# Mutational analysis of a nanobody designed against Telomeric repeat-binding factor 2-interacting protein 1

The target is Telomeric repeat-binding factor 2-interacting protein 1 from Lampyridae.

Target sequence, possibly a single domain: MSGYRPPYTIKEEKLILKYIIKHQGYYQLRGRKFWVQMEESLPGERTWQSMKEHFRKQMIPNIANPLYNLSSKEISFIRDGYKVSANDGNDAKQTKYPARNLDEYMTSDESD

Starting nanobody (VHH), numbered sequentially along the chain: EVQLVESGGGLVQAGGSLRLSCVASGITISNHDLAWYRQPPGNERDWVATITPKRIGYADSVKGRFTVSRDNAKNTLYLQMNSLEPEDTATYYCWDADTDIWGQGTLVTVSS

This is the structural model for those sequences.
């Protein structure tokens, strides 16, 4: 077996994005569990590790690509969810539960 | 028979400009989702720009320097590349997302 990993296609990337949106996984994109669940659910042979790495390197920087057919709100949810997780830098530091609904979470009431 | 044929590549010095063309035959592309990609030597294919009936988007690395457009009368997609840099060296491909057809590519070499 050659061991080559074929390049991701736009179709594969759209499946990843649709899964993120369907399951509202915006705050779980840096965790392992969400990507493992995605691997179990999506068709194809991509591992959760491969999808997570591809998302980090190639999808989040290009999230505004119109071919993804995402609304401005969806783009913002994905960008903000990913950025908030990175800014925490330490999961133990963020002891609060993730918002159950991003609309509810986006209220101005900050408890910290 | 549907074909996309790129042209306009060549050797150019850094700071220079090139205009790439992608002529479609066998289909009308005026309402299609169209994209430019590039493949640097020894690297994976990277998204450059997308034009749809509703939106235009650019990769961060080319925004402000590259402009995608189409001419419906000529059934042609264009990429105007200004302020070229050596890292823009790549084979450039046009892609019609509606038909999933790629052109053969045109080589752009930017010398320092």

All structures and outcomes described here come from computational predictions assessed at the binding interface, and none is measured.

## CDR side chains around target P66 and L67

Design 1 makes the CDR1 mutation D33Y, which would probably compromise binding relative to the starting nanobody. Binder D33 rests against target L67, whereas the tyrosine variant cannot be placed reliably on the target. The site may favor a short acidic side chain over a bulky ring, but there are no dependable new contacts to confirm this. The starting sequence remains the parent, the best design so far and the one that receives the next mutations.

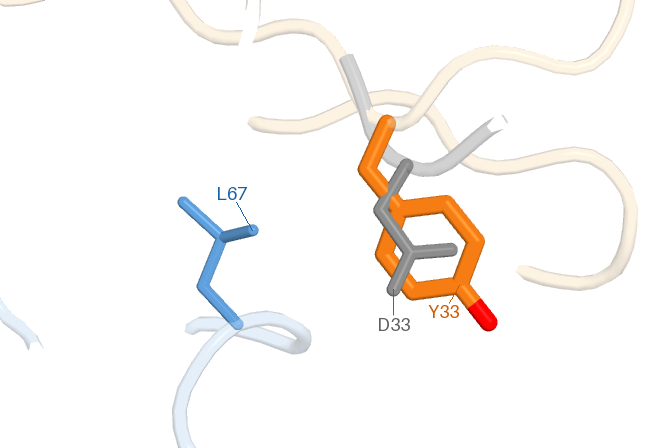
Binder mutation D33Y beside target L67, with the old side chain in gray, the new one in orange and the target in blue. Dashes in these pictures mark polar contacts in a single prediction; some don't hold up in repeat predictions, and the text doesn't count them.

Design 2 combines H32D in CDR1, R55Q in CDR2 and A97D in CDR3, and its predicted binding is about the same as the parent's. Binder A97 only grazes target L67, while D97 lies against it and forms a salt bridge with target K14. Q55 keeps the arginine's contact with target P66, and neither residue at position 32 engages the target consistently. The new charge pair brings no net gain, so another mutation may offset it. The parent is kept.

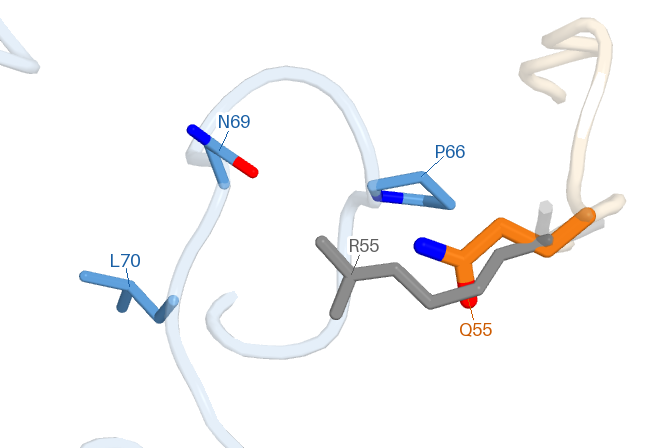
Binder mutation R55Q with target P66, N69 and L70.

For design 3, which joins R55Q and A97D to the CDR3 mutation D100N, predicted affinity is improved. D97 again pairs with target K14 and contacts L67, Q55 stays against target P66, and position 100 has no persistent contact before or after. Binder framework residues Y37 and W47 also gain hydrogen bonds to target N65. A carboxylate facing a lysine is a plausible source of the gain, although no mutation is isolated here. All three are carried forward in the new parent.

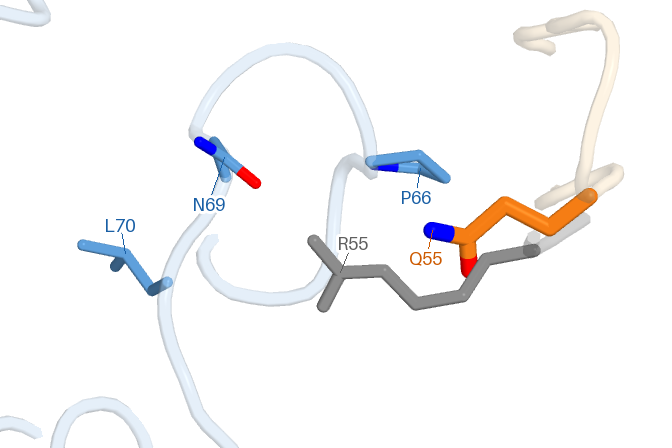
The R55Q site of design 3, shown with target P66, N69 and L70.

## CDR1 and CDR2 at the edge of the interface

When S30D is modeled in CDR1 as design 4, the complex is stabilized. Neither serine nor aspartate makes a lasting contact with the target, and binder D46 loses a hydrogen bond to target Q58, so the contacts do not explain the gain. Longer-range attraction to the target's lysines is one possibility. Design 4 becomes the parent.

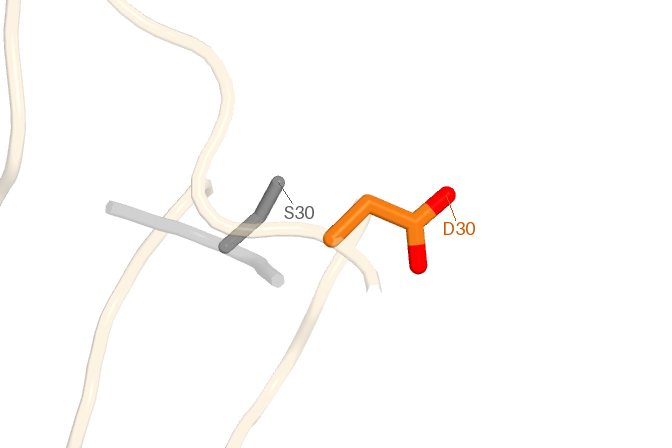
Binder mutation S30D, with no target residue near enough to be drawn.

The modeled complex of design 5 suggests that H32D alone greatly loosens binding relative to the parent. Position 32 has no stable target contact in either form, but binder Y37 loses its hydrogen bond to target N65 while binder D46 regains its bond to target Q58. The effect therefore seems indirect, perhaps acting through the shape of CDR1, and it may have masked a benefit in design 2. Extra negative charge in this loop is evidently not always favorable, and H32D is dropped.

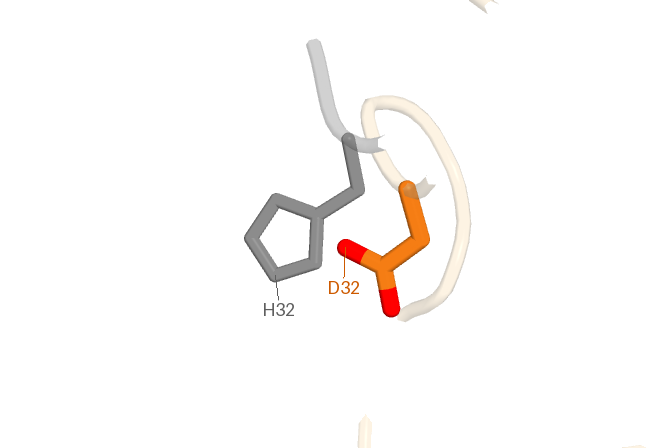
Binder mutation H32D, with no target residue within drawing distance.

Design 6 introduces D33R with the CDR2 mutations T52V and G57P, a set that would probably compromise binding severely. In the parent, D33 brushes target L67, and T52 and G57 brush target P66. The variant has no reliable bound position. Arginine could be repelled by target K14, valine removes a hydroxyl, and proline restricts a backbone that glycine leaves flexible, but these effects cannot be separated. None of the mutations is kept.

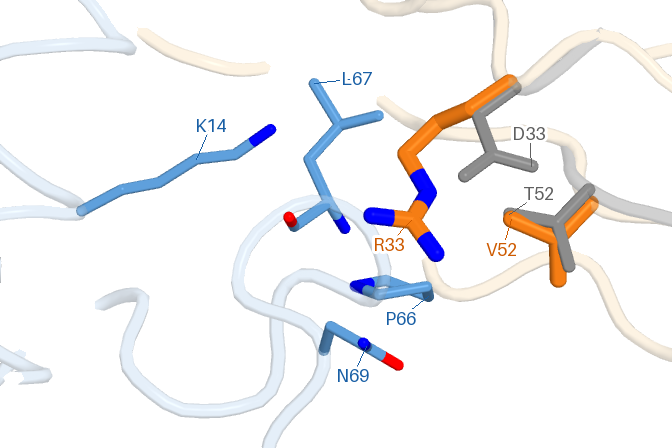
Binder mutations D33R and T52V laid onto the parent's pose, with target K14, P66, L67 and N69.

With I56V in CDR2, design 7 is predicted to bind far more weakly than the parent. Both side chains make only marginal contact with target P66. Elsewhere, however, binder Y37 and W47 lose their hydrogen bonds to target N65, and D97 loses its salt bridge to target K14. The slightly larger isoleucine may support the binder surface that presents these groups, which would explain how a conservative mutation acts at a distance. I56 is retained.

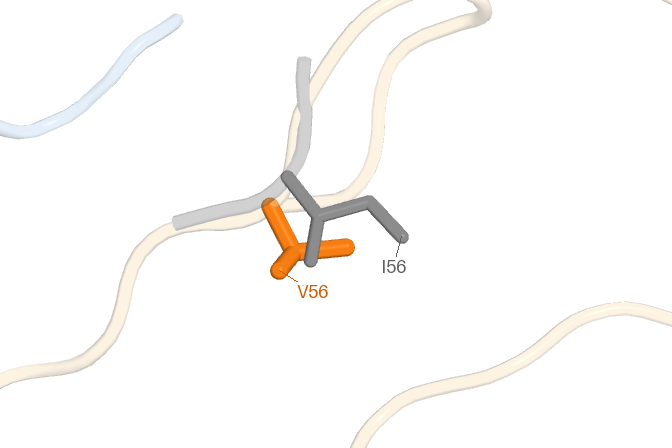
Binder mutation I56V, with no target residue close enough to appear.

## The CDR loops and the target surface from K14 to N65

For design 8, which carries T50I and G57S in CDR2 with D97F, predicted affinity is severely compromised. In the parent, T50 hydrogen-bonds to target N65 and sits against P66 and L67, while D97 pairs with target K14. No trustworthy placement emerges for the variant. Isoleucine lacks the hydroxyl and phenylalanine lacks the charge, so lost polar pairing is a likely cause, though G57S may contribute. The set is discarded.

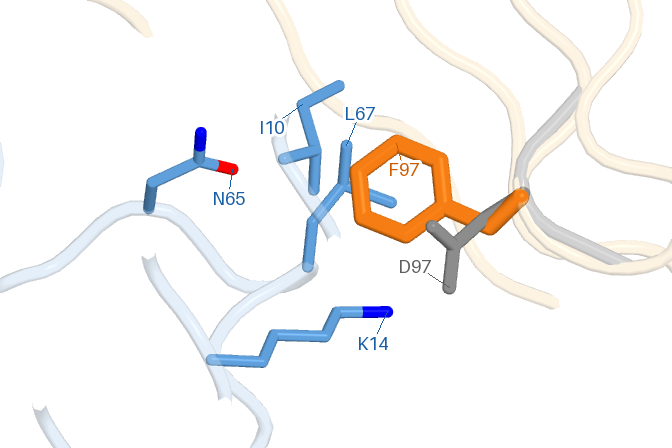
Binder mutation D97F superimposed on the parent's pose, with target I10, K14, N65 and L67.

When I29F in CDR1 and T99H in CDR3 are modeled together as design 9, the complex is stabilized. Neither position holds a consistent target contact before or after, but binder framework residue D46 gains a hydrogen bond to target N62. The mutations may adjust the loops and thereby the seating of the nanobody, although their separate roles are unknown. Both are carried forward, and design 9 becomes the parent.

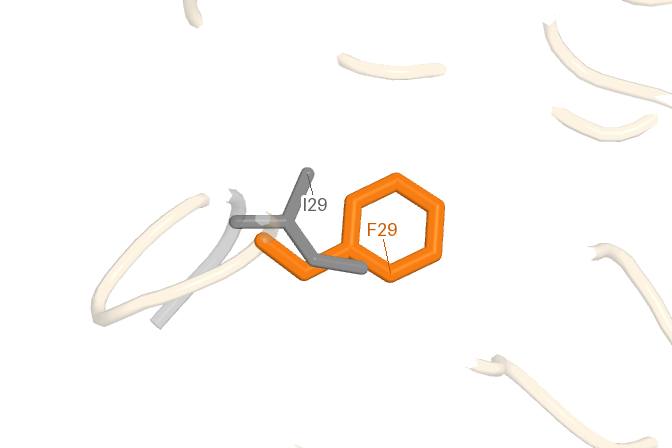
Binder mutation I29F, with no target residue near enough to show.

Modeling of design 10 suggests that D97R greatly loosens binding compared with this parent. The aspartate forms a salt bridge with target K14 and contacts L67, whereas the arginine variant finds no dependable binding position. A long, positive side chain cannot replace the charge pair and may repel the lysine. This single mutation points directly to the importance of position 97, and D97 stays.

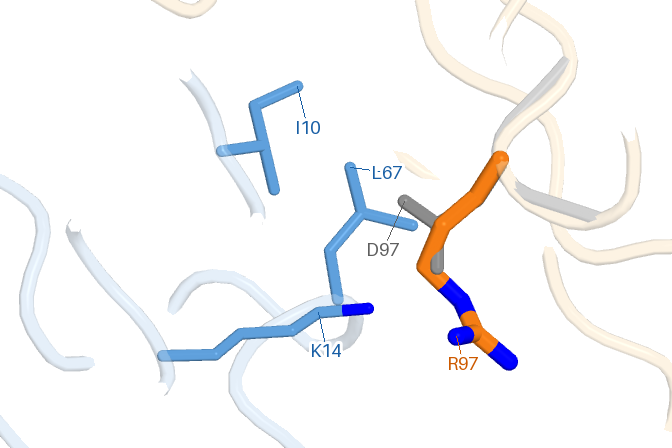
Binder mutation D97R laid onto the parent's pose, with target I10, K14 and L67.

Design 11 makes T50S, G57R and D97I, which together would probably impair binding severely. The parent's contacts from T50 to target N65, P66 and L67, and from D97 to target K14, give way to an uncertain placement. Serine keeps a hydroxyl but loses threonine's methyl group, arginine adds bulk near target P66, and isoleucine cannot form a salt bridge. Any of these could matter, and the parent is unchanged.

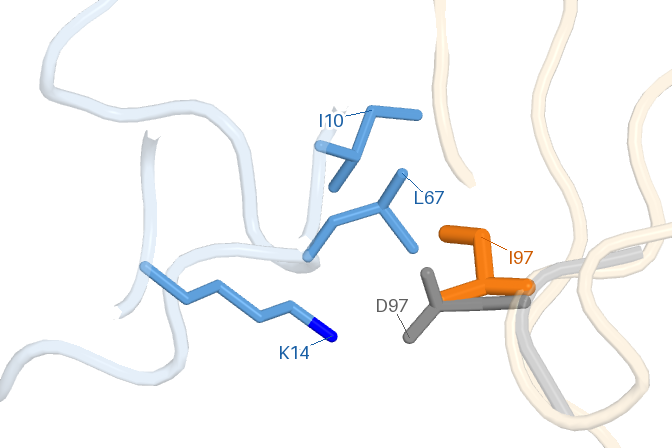
Binder mutation D97I overlaid on the parent's pose, with target I10, K14 and L67.

With T50V and D97E in place, design 12 has much weaker predicted binding than the parent. The variant cannot be positioned with confidence, although both mutations are chemically modest. Valine keeps threonine's shape but offers no side-chain hydrogen bond to target N65, and glutamate keeps the charge facing target K14 on a longer arm. The polar contacts may need precise geometry at one or both sites. Neither mutation is kept.

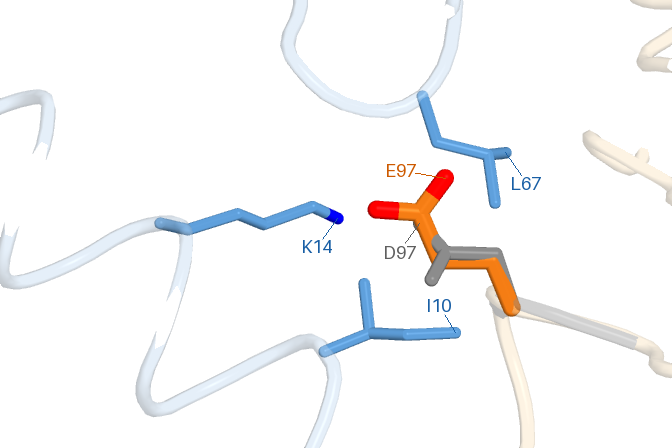
Binder mutation D97E laid onto the parent's pose, with target I10, K14 and L67.

## CDR2, CDR3 and the neighboring framework

For design 13, which combines D33S, the CDR2 mutation A59Q and D97E, computed affinity is heavily compromised. Like the residues they replace, S33 only skims target L67 and Q59 only skims target N62. E97 preserves the salt bridge to target K14 and the contact with L67, which binder W95 now also meets. However, binder Y37 loses its contact with target I10 and its hydrogen bond to N65. Keeping the charge pair appears insufficient when the framework contacts shift, and the parent is retained.

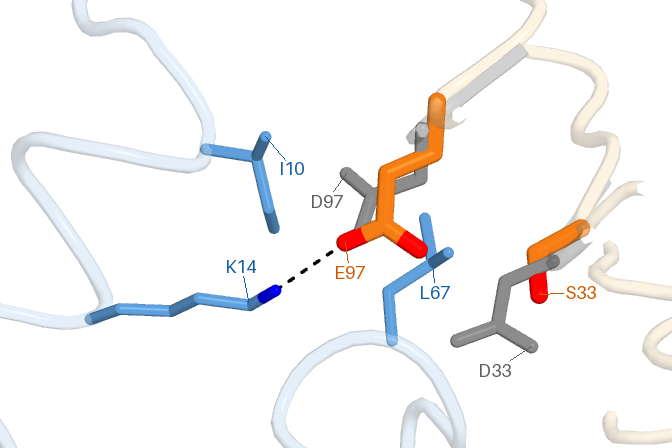
Binder mutations D97E and D33S with target I10, K14 and L67.

When Q55L, A59R and D97S are modeled as design 14, the complex is strongly destabilized. L55 still lies against target P66, and R59 turns a faint contact with target N62 into a hydrogen bond. Binder D33 settles against target L67, while binder D60 gains a backbone hydrogen bond to target P61 and a salt bridge to target R79. However, S97 lacks the salt bridge to target K14 and hardly reaches L67, and Y37 loses its contacts with target I10, N65 and L67. These losses seem to outweigh the additions, and the mutations are dropped.

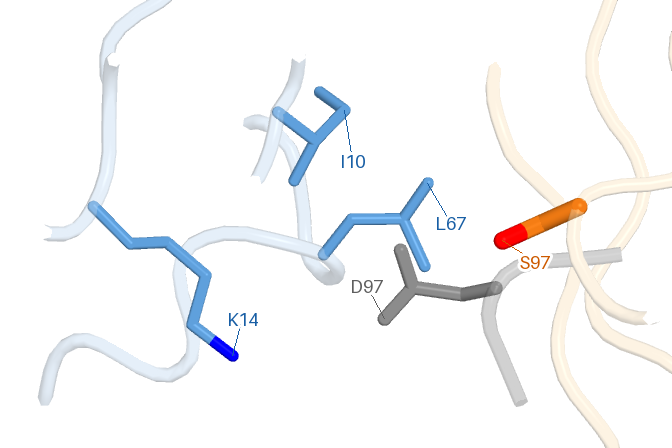
Binder mutation D97S with target I10, K14 and L67.

The model of design 15 suggests that F29I, Q55R and D97A, all returns to starting residues, loosen binding greatly. Position 29 remains without a stable contact, and R55 keeps the contact with target P66 while adding a hydrogen bond to target N69. A97 gives up the salt bridge to target K14 and only grazes L67. Binder D33 and W95 now meet target L67, but Y37 leaves target I10 and L67, and D46 loses its bond to target N62. The result fits a major role for D97 without isolating it. The parent stands.

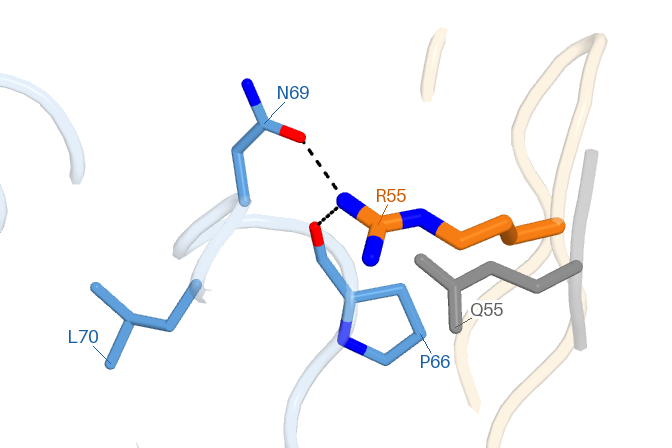
Binder mutation Q55R with target P66, N69 and L70.

Design 16 pairs T50A with D97E and would probably suffer a large loss of binding. Its placement on the target is unreliable. Alanine has neither the hydroxyl nor the branched shape with which T50 engages target N65, P66 and L67, and glutamate may shift the pairing with target K14. Because design 12 also contains D97E, neither result gives the cost of changing T50 alone. Both parent residues are kept.

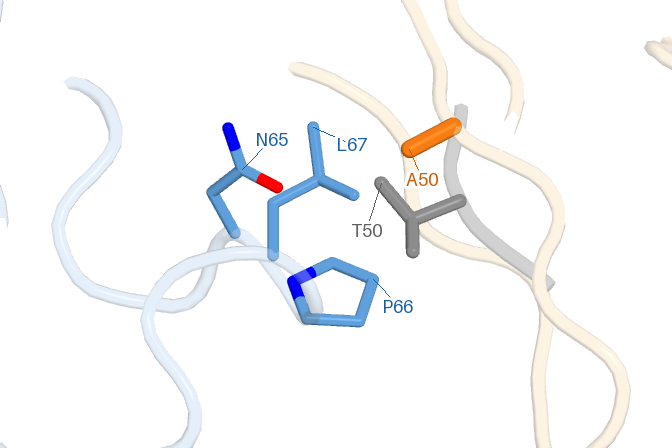
Binder mutation T50A with target N65, P66 and L67.

With G57L and D97E in place, design 17 is expected to bind far more weakly than the parent. The parent's G57 lightly touches target P66 and its D97 pairs with target K14, but the variant has no well-defined bound position, even with T50 intact. Position 57 may have little room for a side chain, the longer acid may fit poorly, or both. The pair is not carried forward.

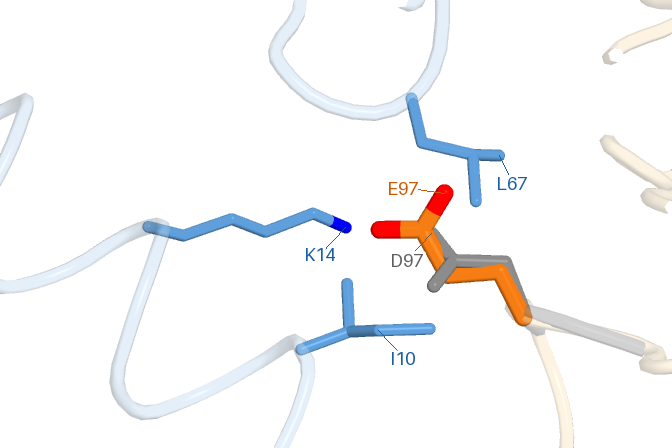
The D97E site of design 17 superimposed on the parent's pose, with target I10, K14 and L67.

For design 18, with G57F and D97S, predicted affinity is severely compromised. No reliable arrangement of the complex is found. Serine removes the charge that pairs with target K14, and phenylalanine puts a large ring where glycine just reaches target P66. Since D97S also accompanies a large loss in design 14, the ring's own contribution is uncertain. The parent is unchanged.

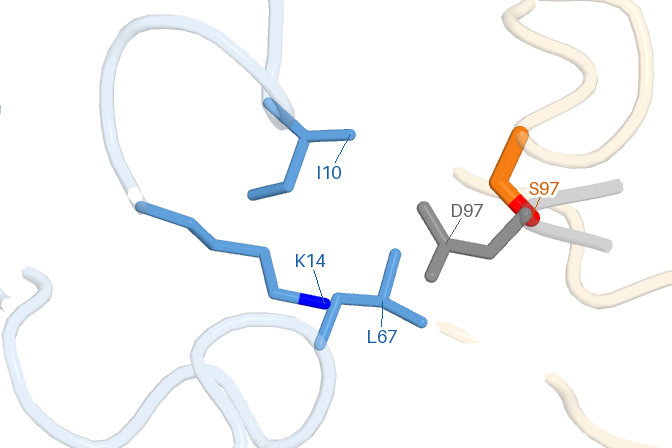
The D97S site of design 18, shown with target I10, K14 and L67.

## CDR3 beside target K11

When N100D is modeled as design 19, restoring the starting residue, the stability of the complex is essentially unaffected. Binder N100 scarcely contacts target K11, whereas D100 lies against it and forms a salt bridge. An exposed charge pair may gain little over the interactions each partner already has with water. The result also suggests that D100N was not the main source of the gain in design 3, although the background differs. N100 is retained.

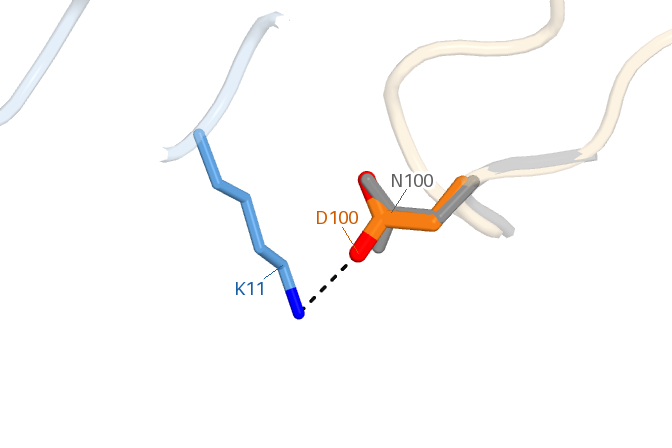
Binder mutation N100D with target K11.

## The interface as a whole

Design 9 is the best overall, carrying I29F, S30D, R55Q, A97D, T99H and D100N. Its predicted binding is far better than that of the starting nanobody, and its interface is modeled with moderate confidence.

Final sequence: EVQLVESGGGLVQAGGSLRLSCVASGITFDNHDLAWYRQPPGNERDWVATITPKQIGYADSVKGRFTVSRDNAKNTLYLQMNSLEPEDTATYYCWDDDHNIWGQGTLVTVSS

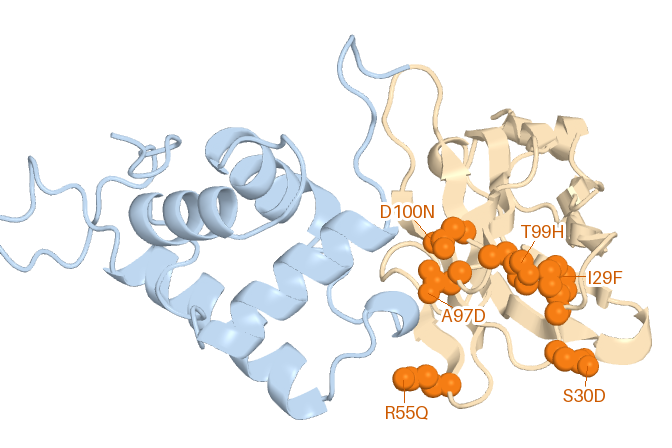
The whole final complex, with the target in pale blue, the binder in pale orange and side chains that differ from the start as orange spheres.

The predictions favor a binder that covers target I10, P66 and L67 while supplying polar partners for target K14, N62 and N65. Aromatic residues provide much of the cover: binder Y37, W95 and W102 meet target I10, Y37 joins the small A35 against target L67, and W47 lies across target N62, N65 and P66. Binder Y37 and W47 also hydrogen-bond to target N65, and D46 to target N62. These binder positions are never mutated, so their roles are inferred from the structures.

In the loops, the predictions favor a short acid, aspartate, at position 97 opposite target K14. They also favor threonine at 50 for its hydrogen bond and compact fit, and glycine at 57, although these two are changed only alongside other mutations. Glutamine, arginine and leucine at 55 all maintain contact with target P66. Outside the main contacts, H32, I56, D30 and the F29 and H99 pair are preferred.

The changes to avoid on this evidence are positive charge at 97, tyrosine at 33, aspartate at 32 and valine at 56, along with combinations that replace D97, even by glutamate. New peripheral hydrogen bonds or salt bridges are not predicted to compensate for losing the central charge pair and the contacts of binder Y37.